Interviewer: The target is thiol reductase thioredoxin from Oceanospirillaceae: MDNTDIRLSSNGHSYPQPLAVAWFSARWCAPCKQLAPIIDRIKSAYQDRLHIEKIDVDDQPELAAEFGVRAVPTLVLISRKKVLSFTVGATPYSELSQWIDRYLDESGN

The starting antibody Fv, numbered sequentially along each chain, is: VH: QVQLQQPGTELVKPGASVKLSCKASGYTFTSYLMHWVKQRPGQGLEWIGHIFPKKGRTNYNEKFKRMATLTVDKSSSTAYMQLSSLTSEDSAVYYCARDVFDGGPLTEYWGQGTSVTVSS VL: EIQMTQTTSSLSASLGDRVTISCRASQDIFKILNWYQQKPDGTVKLLIYYASKLESGVPSRFSGSGSGTDYSLTISNLEQEDIATYFCQQSRSYPLTFGGGTKLEIK

Here is the predicted structure of the unmutated complex.
Amino acid sequence: MDNTDIRLSSNGHSYPQPLAVAWFSARWCAPCKQLAPIIDRIKSAYQDRLHIEKIDVDDQPELAAEFGVRAVPTLVLISRKKVLSFTVGATPYSELSQWIDRYLDESGN
Amino acid sequence: QVQLQQPGTELVKPGASVKLSCKASGYTFTSYLMHWVKQRPGQGLEWIGHIFPKKGRTNYNEKFKRMATLTVDKSSSTAYMQLSSLTSEDSAVYYCARDVFDGGPLTEYWGQGTSVTVSS
Amino acid sequence: EIQMTQTTSSLSASLGDRVTISCRASQDIFKILNWYQQKPDGTVKLLIYYASKLESGVPSRFSGSGSGTDYSLTISNLEQEDIATYFCQQSRSYPLTFGGGTKLEIK
């Protein structure tokens, strides 16, 4: 049984990058607001090497369940067909950058 | 109340396959990840993988990918694990466990385990 | 893969004692760490999640602490039913991995 590529929205949009971050958030979540500018820095630093998708858990509760996410903010690191790792809570840029680099180096090597 | 029912024992010959069952009740089966865990005496616990029943999406520990296959039957609320090409190293207790997440996958409700014995 | 180490494989203590069981991860797991109790009959129960949060129905004599790579489970006022093996488990990264377990016996 082969898994299909992981889809990060109910519409099933695919993405060309080999690595993605699913950012589970909610409108009522204050720590999620702290994370937003950090995600913007990550987007700028990683550009075409990393896809980032913001997922509102109230809008897409089934997608949250599929990834085992019931708390926000949660970042889920994904290779095309596999969930790799999780980060929970407002996380500093240096921690996120180091986290992503670990998996980019493995896929790039 | 959440219950995961597993058969108590399975005796299997080397090289054969076995299909272990885990019947769930007391919750919406399709809405939670189901995990499988191996325990050999003295070896501790090893995570085999999980399945999301609604979509059938699986995630395997690479160590078990060649010999374990996870499936579900949504109509009977039953998760299955098929183990193939068994050797004596596969003699163990195998648990199913339902996911409950707060900050990453964790297993809150466990079945009683199925003891698999591979005898030559 | 993140290795989880429980250096103490077995531990003996007296009723009423306070016991601390240690768990070390091979890299920072950001408190995404759970503790499980396995009774002698094989029954497994979640005790602590996210390093320090007590699961519903677990006695308050159980507590968890730690961050980074170093975590611990503390059992205060040991009771007879606490005879079990205790496992830590990380959910920071797949594959999910467990410590080797610490068997607790009461003298």
């Amino acid at each position: 049984m082969d898994n299909t590529d992981i889809r990060l929205s109910s519409n099933g949009h695919s993405y060309p990058q080999p690595l993605a971050v699913a950012w589970f958030s909610a409108r009522w979540c204050a720590p999620c607001k702290q994370l937003a500018p950090i995600i913007d820095r990550i987007k700028s630093a990683y550009q075409d090497r990393l896809h980032i998708e913001k997922i509102d858990v109230d809008d897409q509760p089934e997608l949250a369940a599929e990834f085992g996410v019931r708390a926000v903010p949660t970042l889920v690191l994904i290779s095309r067909k596999k969930v790799l790792s999780f980060t929970v809570g407002a996380t500093p840029y240096s921690e996120l950058s180091q986290w992503i680099d670990r998996y980019l180096d493995e896929s790039g090597n | 109340q959440v219950q995961l029912q597993q058969p108590g024992t399975e005796l299997v010959k080397p090289g054969a396959s076995v299909k272990l069952s885990c019947k769930a009740s007391g919750y919406t089966f399709t809405s939670y990840l189901m995990h499988w865990v191996k325990q050999r005496p003295g070896q501790g616990l090893e995570w085999i993988g999980h399945i999301f029943p609604k979509k059938g999406r699986t995630n395997y520990n690479e160590k078990f990918k060649r010999m374990a296959t996870l499936t579900v039957d949504k109509s009977s609320s039953t998760a299955y694990m098929q183990l193939s090409s068994l050797t004596s190293e596969d003699s163990a207790v195998y648990y199913c466990a339902r996911d409950v997440f707060d900050g990453g996958p964790l297993t809150e409700y466990w079945g009683q385990g199925t003891s698999v014995t591979v005898s030559s | 893969e993140i290795q989880m180490t429980q250096t103490t494989s077995s531990l003996s203590a007296s009723l009423g004692d306070r016991v601390t069981i240690s768990c070390r991860a091979s890299q920072d797991i950001f408190k995404i760490l759970n503790w499980y109790q396995q009774k002698p009959d094989g029954t497994v129960k979640l005790l602590i999640y996210y390093a320090s949060k007590l699961e519903s129905g677990v006695p308050s004599r159980f507590s968890g602490s730690g961050s980074g790579t170093d975590y611990s489970l503390t059992i205060s006022n040991l009771e007879q039913e606490d005879i079990a093996t205790y496992f830590c488990q990380q959910s920071r990264s797949y594959p999910l991995t467990f410590g080797g377990g610490t068997k607790l016996e009461i003298k």

Designer: All structures and binding effects here are computed, not measured.

Interviewer: Heavy-chain Glu108, in CDR-H3, has no steady target contact. Would E108K tighten or loosen the grip?

Designer: Tighten it, the prediction says, so this mutant becomes the incumbent. Lysine makes no steady contact either, but heavy-chain Lys55 now packs against target Glu62, and heavy-chain Phe101 against target Phe86. The effect may be indirect, through loop shape or charge.

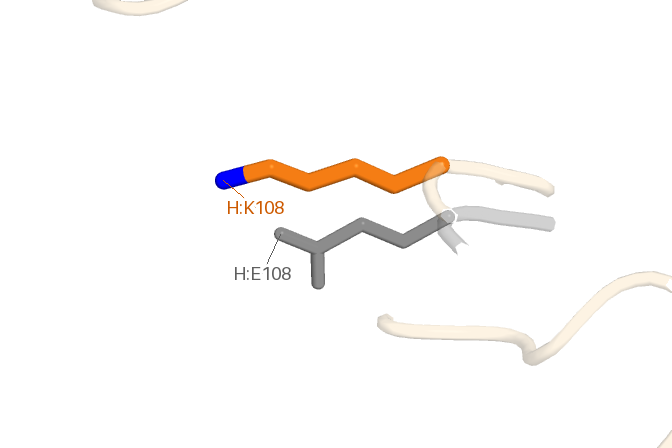
Heavy-chain E108K, old side chain gray and new orange, with no target residue (blue in other close-ups) near enough to draw. These views use one predicted model apiece and draw its polar contacts as dashes; the text goes by what most predictions agree on, which may be fewer bonds.

Interviewer: Heavy-chain Ser31 hydrogen-bonds through its backbone to target Arg70. Does binding survive S31D intact?

Designer: Yes, intact in the model, but no better, so the incumbent stays. Aspartate keeps the backbone bond without forming a salt bridge.

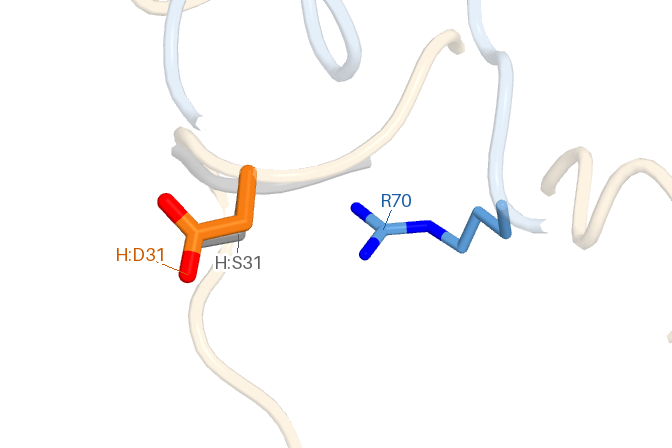
Heavy-chain S31D with target Arg70.

Interviewer: Heavy-chain Gly56 makes no lasting target contact. Pick the word for G56R's binding: stronger or weaker?

Designer: Neither; it is predicted about equal and isn't kept. Arginine finds no steady partner.

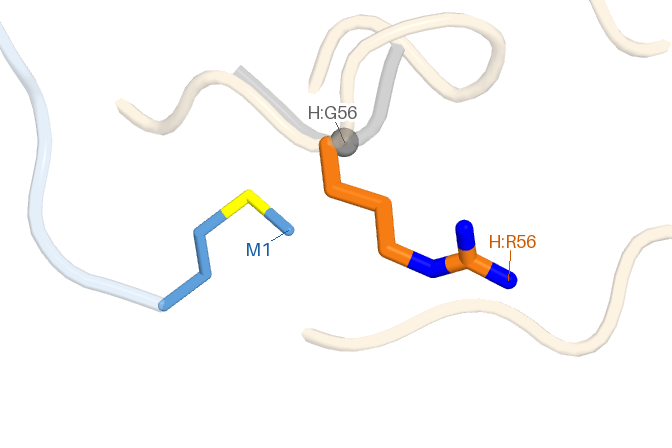
Heavy-chain G56R with target Met1.

Interviewer: Light-chain Phe30 rests against target Glu95. Would F30K tighten or loosen the hold?

Designer: Neither, likely, so the incumbent stands. Lysine forms a salt bridge with Glu95, which may just offset the lost ring packing.

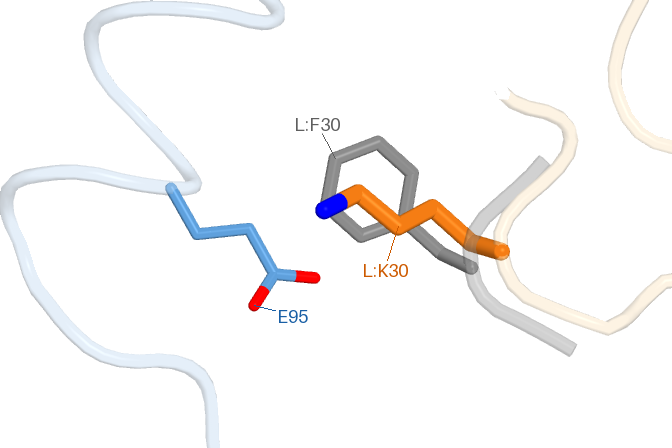
Light-chain F30K with target Glu95.

Interviewer: Heavy-chain Lys55 touches target Glu62 and salt-bridges Glu66. Light-chain Tyr94 packs against target Val83 and Phe86 and pairs backbones with Leu84. Does binding survive heavy-chain K55R with light-chain Y94S?

Designer: No, predicted binding weakens sharply, with no reliable placement on the target. Arginine keeps the charge while serine gives up the ring, so I suspect Y94S, but this mutant can't separate them.

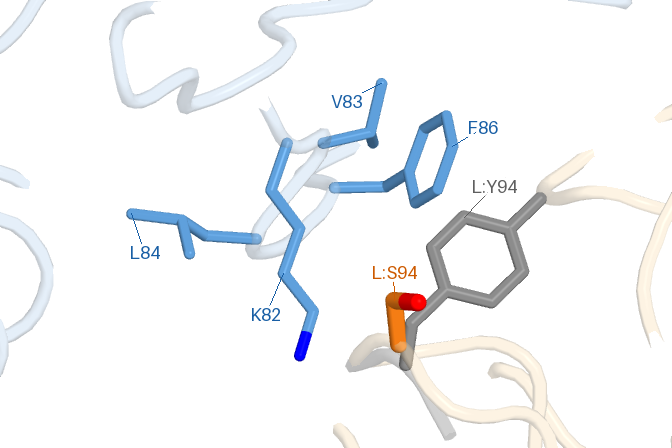
Light-chain Y94S with target Lys82, Val83, Leu84 and Phe86.

Interviewer: Replace that same tyrosine alone, with light-chain Y94R. Stronger or weaker?

Designer: Far weaker, as modelled, and the complex is again uncertain. Arginine could make the same backbone bond, so the loss probably reflects a charged group replacing a ring on a hydrophobic patch.

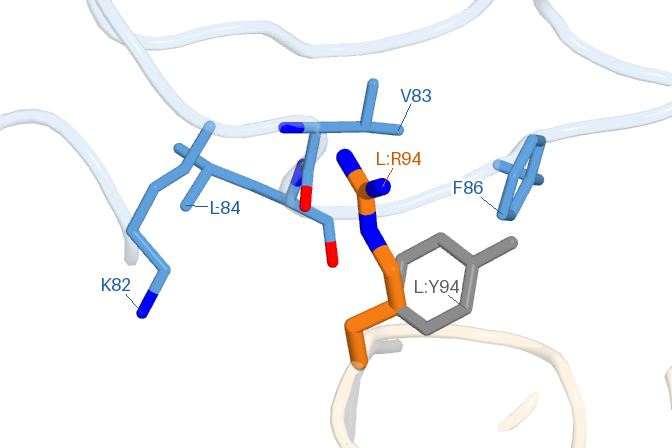
Light-chain Y94R, laid onto the incumbent's pose, with target Lys82, Val83, Leu84 and Phe86.

Interviewer: Heavy-chain Leu33 lies against target Gly68. Would L33N tighten or loosen the grip?

Designer: Loosen it greatly, by prediction, leaving no trustworthy pose. Glycine lets a neighbor approach closely, and polar asparagine may fill that space poorly.

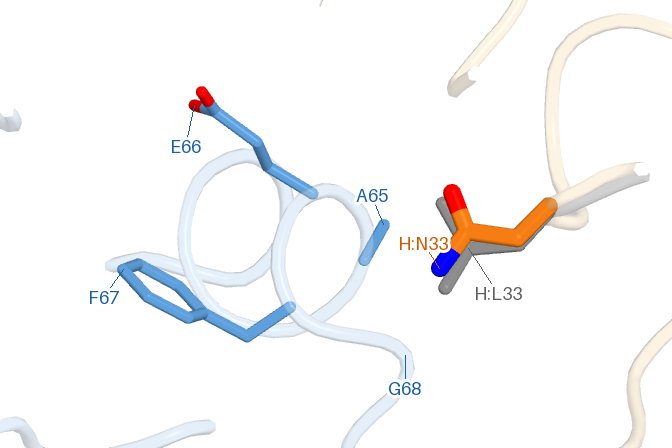
Heavy-chain L33N with target Ala65 through Gly68.

Interviewer: Heavy-chain Phe52 covers target Ala65 and Glu66. Does binding survive F52I?

Designer: No, computed binding drops steeply and the docking becomes unreliable. Isoleucine is hydrophobic too, so the flat ring's fit against this helix probably matters.

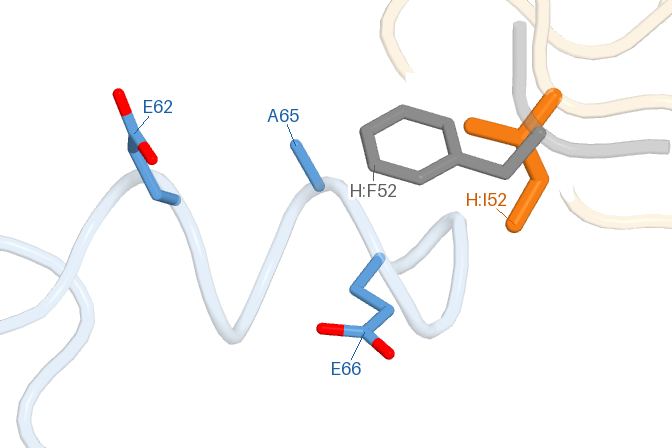
Heavy-chain F52I with target Glu62, Ala65 and Glu66.

Interviewer: Light-chain Ser93 hydrogen-bonds to target Ser85 and Tyr103. Is S93T stronger or weaker?

Designer: Neither; predicted binding is about equal, and serine stays. Threonine also has a hydroxyl and keeps those bonds. Heavy-chain Phe101 gains packing on target Arg70 and Val88, without evident benefit.

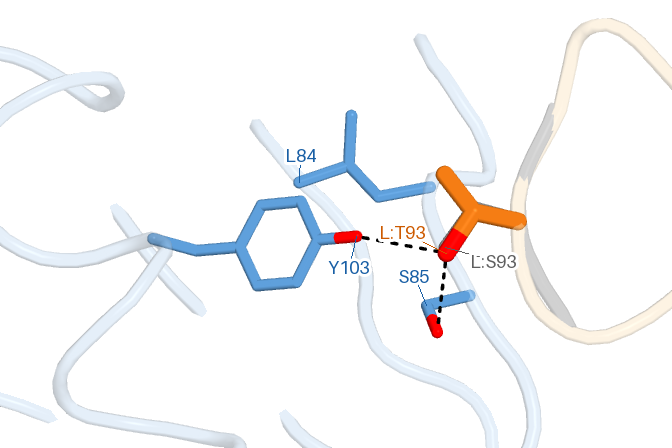
Light-chain S93T with target Leu84, Ser85 and Tyr103.

Interviewer: Light-chain Arg92 hydrogen-bonds to target Ser85, Phe86 and Thr87, partly through its backbone, and leans on Trp99. Would R92Y tighten or loosen things?

Designer: Loosen them drastically in the model, which finds no convincing arrangement. Tyrosine presumably can't reproduce arginine's flexible reach and hydrogen bonding along this strand.

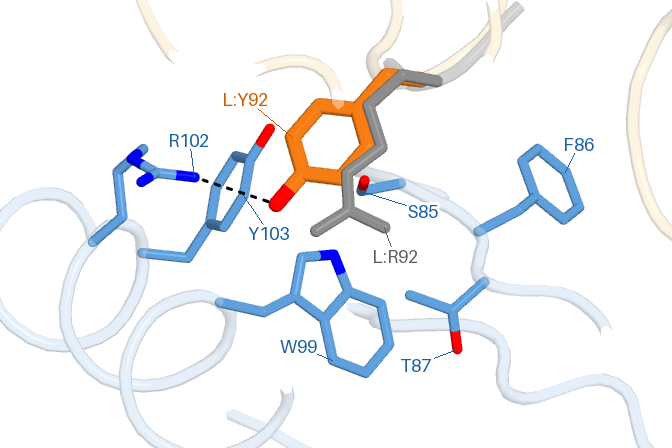
Light-chain R92Y with target Ser85, Phe86, Thr87 and Trp99.

Interviewer: Heavy-chain Tyr32 packs against target Arg70. Does binding survive Y32Q intact?

Designer: No, it is predicted to weaken. Glutamine hydrogen-bonds to Arg70, but heavy-chain Ser31 loses its bond there, and heavy-chain Leu33 and Lys55 lose their packing on target Gly68 and Glu62. A ring against the arginine may steady the whole area.

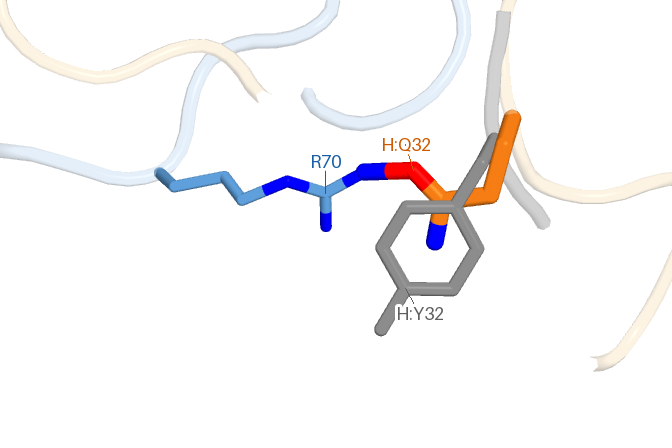
Heavy-chain Y32Q with target Arg70.

Interviewer: Light-chain Phe30 rests on target Glu95, and light-chain Ile32 grazes target Phe86. With F30Y and I32V together, stronger or weaker?

Designer: Stronger, by prediction, making this the incumbent. Tyrosine keeps the Glu95 packing, valine has no steady contact, and heavy-chain Phe101 gains packing on target Val88. Light-chain Gln27 loses a hydrogen bond to target Arg102, and light-chain Arg92 leaves target Trp99. The contacts don't clearly explain the gain, and neither mutation can take the credit alone.

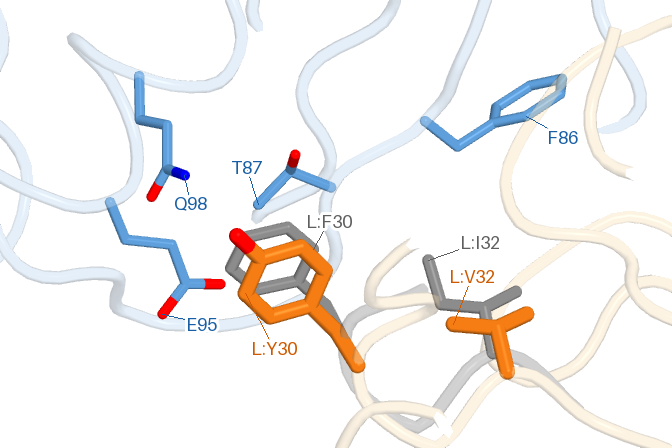
Light-chain F30Y and I32V with target Phe86, Thr87, Glu95 and Gln98.

Interviewer: Heavy-chain Ser31 still bonds to target Arg70, while light-chain Lys31 has no steady partner. Would heavy-chain S31D plus light-chain K31N tighten or loosen the grip?

Designer: Neither, likely, so both are left behind. The backbone bond persists, apparently indifferent to this side-chain swap, and asparagine engages nothing consistently.

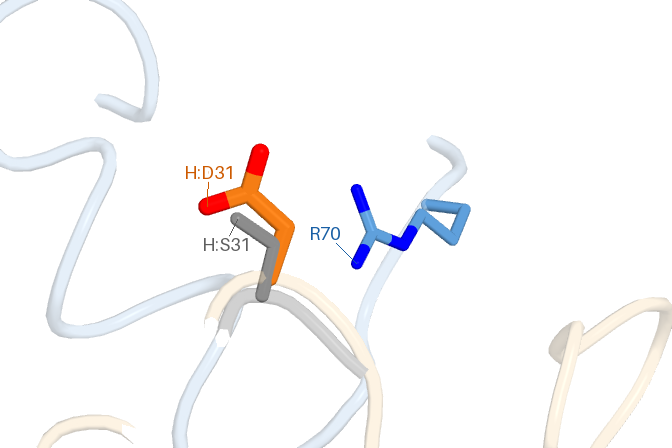
Heavy-chain S31D with target Arg70.

Interviewer: Light-chain Arg92 retains its bonds to target Ser85, Phe86 and Thr87. Does binding survive R92M?

Designer: No, modelled binding falls sharply, with no dependable pose. Methionine is long and flexible but lacks the guanidinium group. Together with R92Y, that suggests arginine's charged, hydrogen-bonding tip matters.

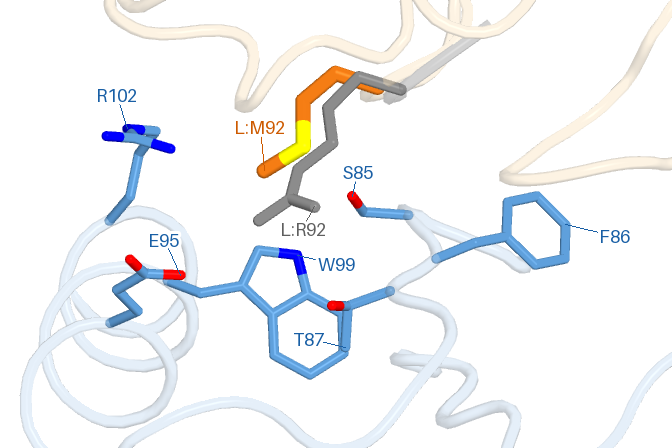
Light-chain R92M with target Ser85, Phe86, Thr87 and Trp99.

Interviewer: Heavy-chain Phe52 covers target Ala65 and Glu66; light-chain Ser93 bonds to target Ser85 and Tyr103. With heavy-chain F52Y and light-chain S93H, stronger or weaker?

Designer: Weaker, in the prediction. Tyrosine keeps the packing and adds a hydrogen bond to target Glu62, while heavy-chain Lys55 stops packing there. Histidine bonds to and packs against Tyr103 but loses Ser85. Either disturbance could be responsible.

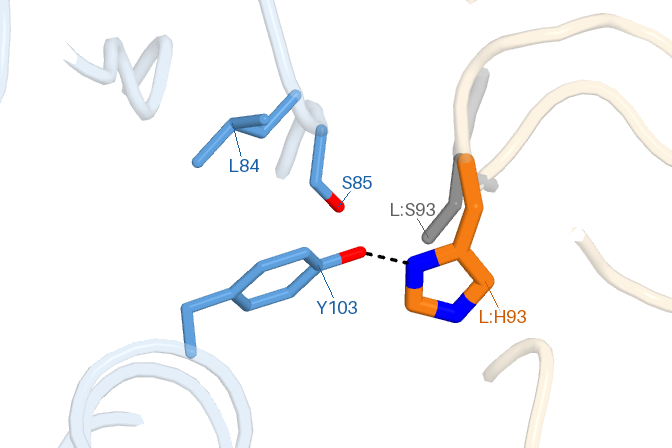
Light-chain S93H with target Leu84, Ser85 and Tyr103.

Interviewer: Heavy-chain Tyr32 lies on target Arg70, and heavy-chain Phe101 nestles among target Gly68, Val69, Thr74, Phe86 and Val88. Would Y32L with F101W tighten or loosen the hold?

Designer: Loosen it greatly, the model says. Leucine only brushes Arg70, and heavy-chain Ser31 loses its bond there, as with Y32Q. Tryptophan keeps most of the packing but trades Val88 for Arg70. The missing tyrosine ring, the added bulk, or both may be to blame.

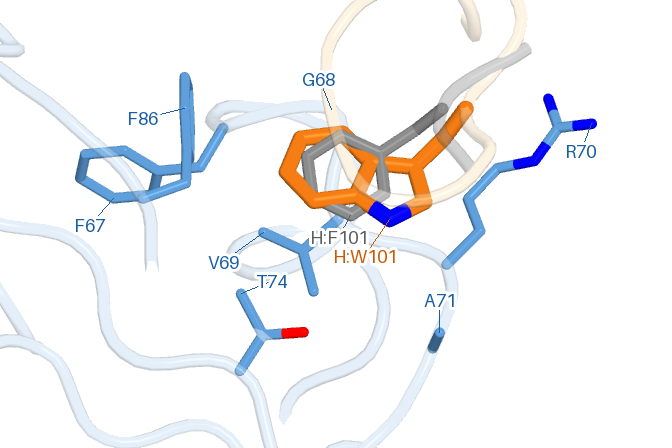
Heavy-chain F101W with target Gly68, Val69, Arg70, Thr74 and Phe86.

Interviewer: Heavy-chain Phe101 fills that same site, and light-chain Tyr30 rests on target Glu95. Does binding survive heavy-chain F101L with light-chain Y30S?

Designer: No, it is predicted to weaken severely. Serine hardly reaches Glu95. Leucine keeps target Gly68 but abandons Val69, Thr74, Phe86 and Val88 for Ala65 and Arg70, pairing backbones with the latter. Heavy-chain Arg57 and Gly104 gain contacts, while heavy-chain Ser31, Leu33 and Lys55 lose some. The interface seems to shift without these rings, though their shares can't be separated.

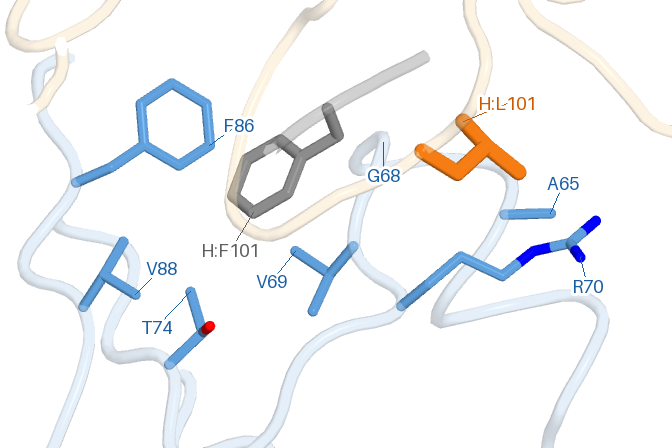
Heavy-chain F101L with target Ala65, Gly68, Arg70, Phe86 and Val88.

Interviewer: Heavy-chain Leu33 meets target Gly68, and light-chain Tyr94 meets target Val83, Leu84 and Phe86. With heavy-chain L33F and light-chain Y94L, stronger or weaker?

Designer: Much weaker, as computed, with no credible placement. Phenylalanine may crowd Gly68, and leucine may cover less than tyrosine does, but either alone could explain it.

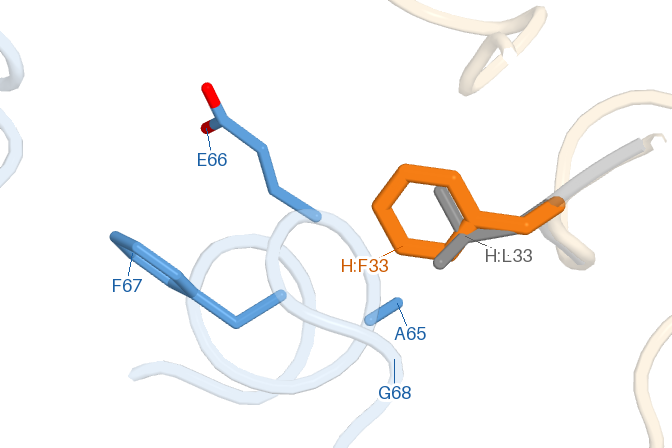
Heavy-chain L33F, laid onto the incumbent's pose, with target Ala65 through Gly68.

Interviewer: Which design comes out best?

Designer: The one carrying heavy-chain E108K with light-chain F30Y and I32V. It is predicted to bind far better than the start, with moderate confidence in the interface. Its sequence is: VH: QVQLQQPGTELVKPGASVKLSCKASGYTFTSYLMHWVKQRPGQGLEWIGHIFPKKGRTNYNEKFKRMATLTVDKSSSTAYMQLSSLTSEDSAVYYCARDVFDGGPLTKYWGQGTSVTVSS VL: EIQMTQTTSSLSASLGDRVTISCRASQDIYKVLNWYQQKPDGTVKLLIYYASKLESGVPSRFSGSGSGTDYSLTISNLEQEDIATYFCQQSRSYPLTFGGGTKLEIK

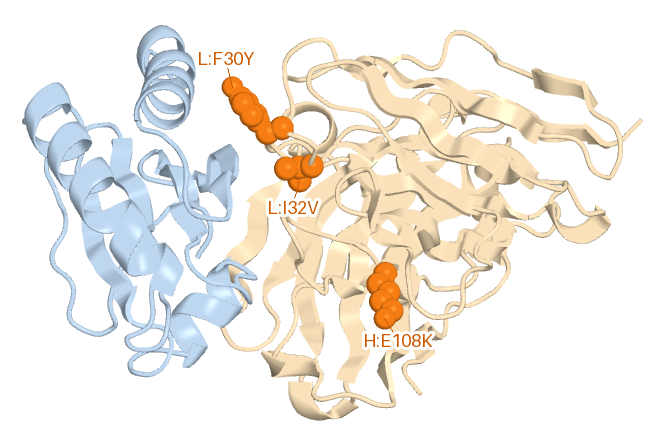
The whole final complex, target pale blue and binder pale orange, with side chains that differ from the start as orange spheres.

Interviewer: What does this target want from a binder?

Designer: Along the target strand from Val83 to Thr87, the predictions favor light-chain Arg92 for hydrogen bonding, a small hydroxyl side chain at light-chain 93, and light-chain Tyr94 on the hydrophobic patch.

On the target's neighboring helix and loop, they favor heavy-chain Phe52 over Ala65 and Glu66, Leu33 against Gly68, and Tyr32 against Arg70. Heavy-chain Phe101 bridges loop and strand, though its replacements appear only in paired mutants. Heavy-chain Lys54, Lys55 and Arg57 complement target Glu62 and Glu66, but their individual worth is untested.

The edges look more forgiving: light-chain 30 accepts a ring or lysine beside target Glu95, and heavy-chain 108 favors lysine over glutamate without steady contact. The predictions argue against stripping the central rings, replacing light-chain Arg92 or putting asparagine against target Gly68, and a new hydrogen bond or salt bridge need not repay lost packing.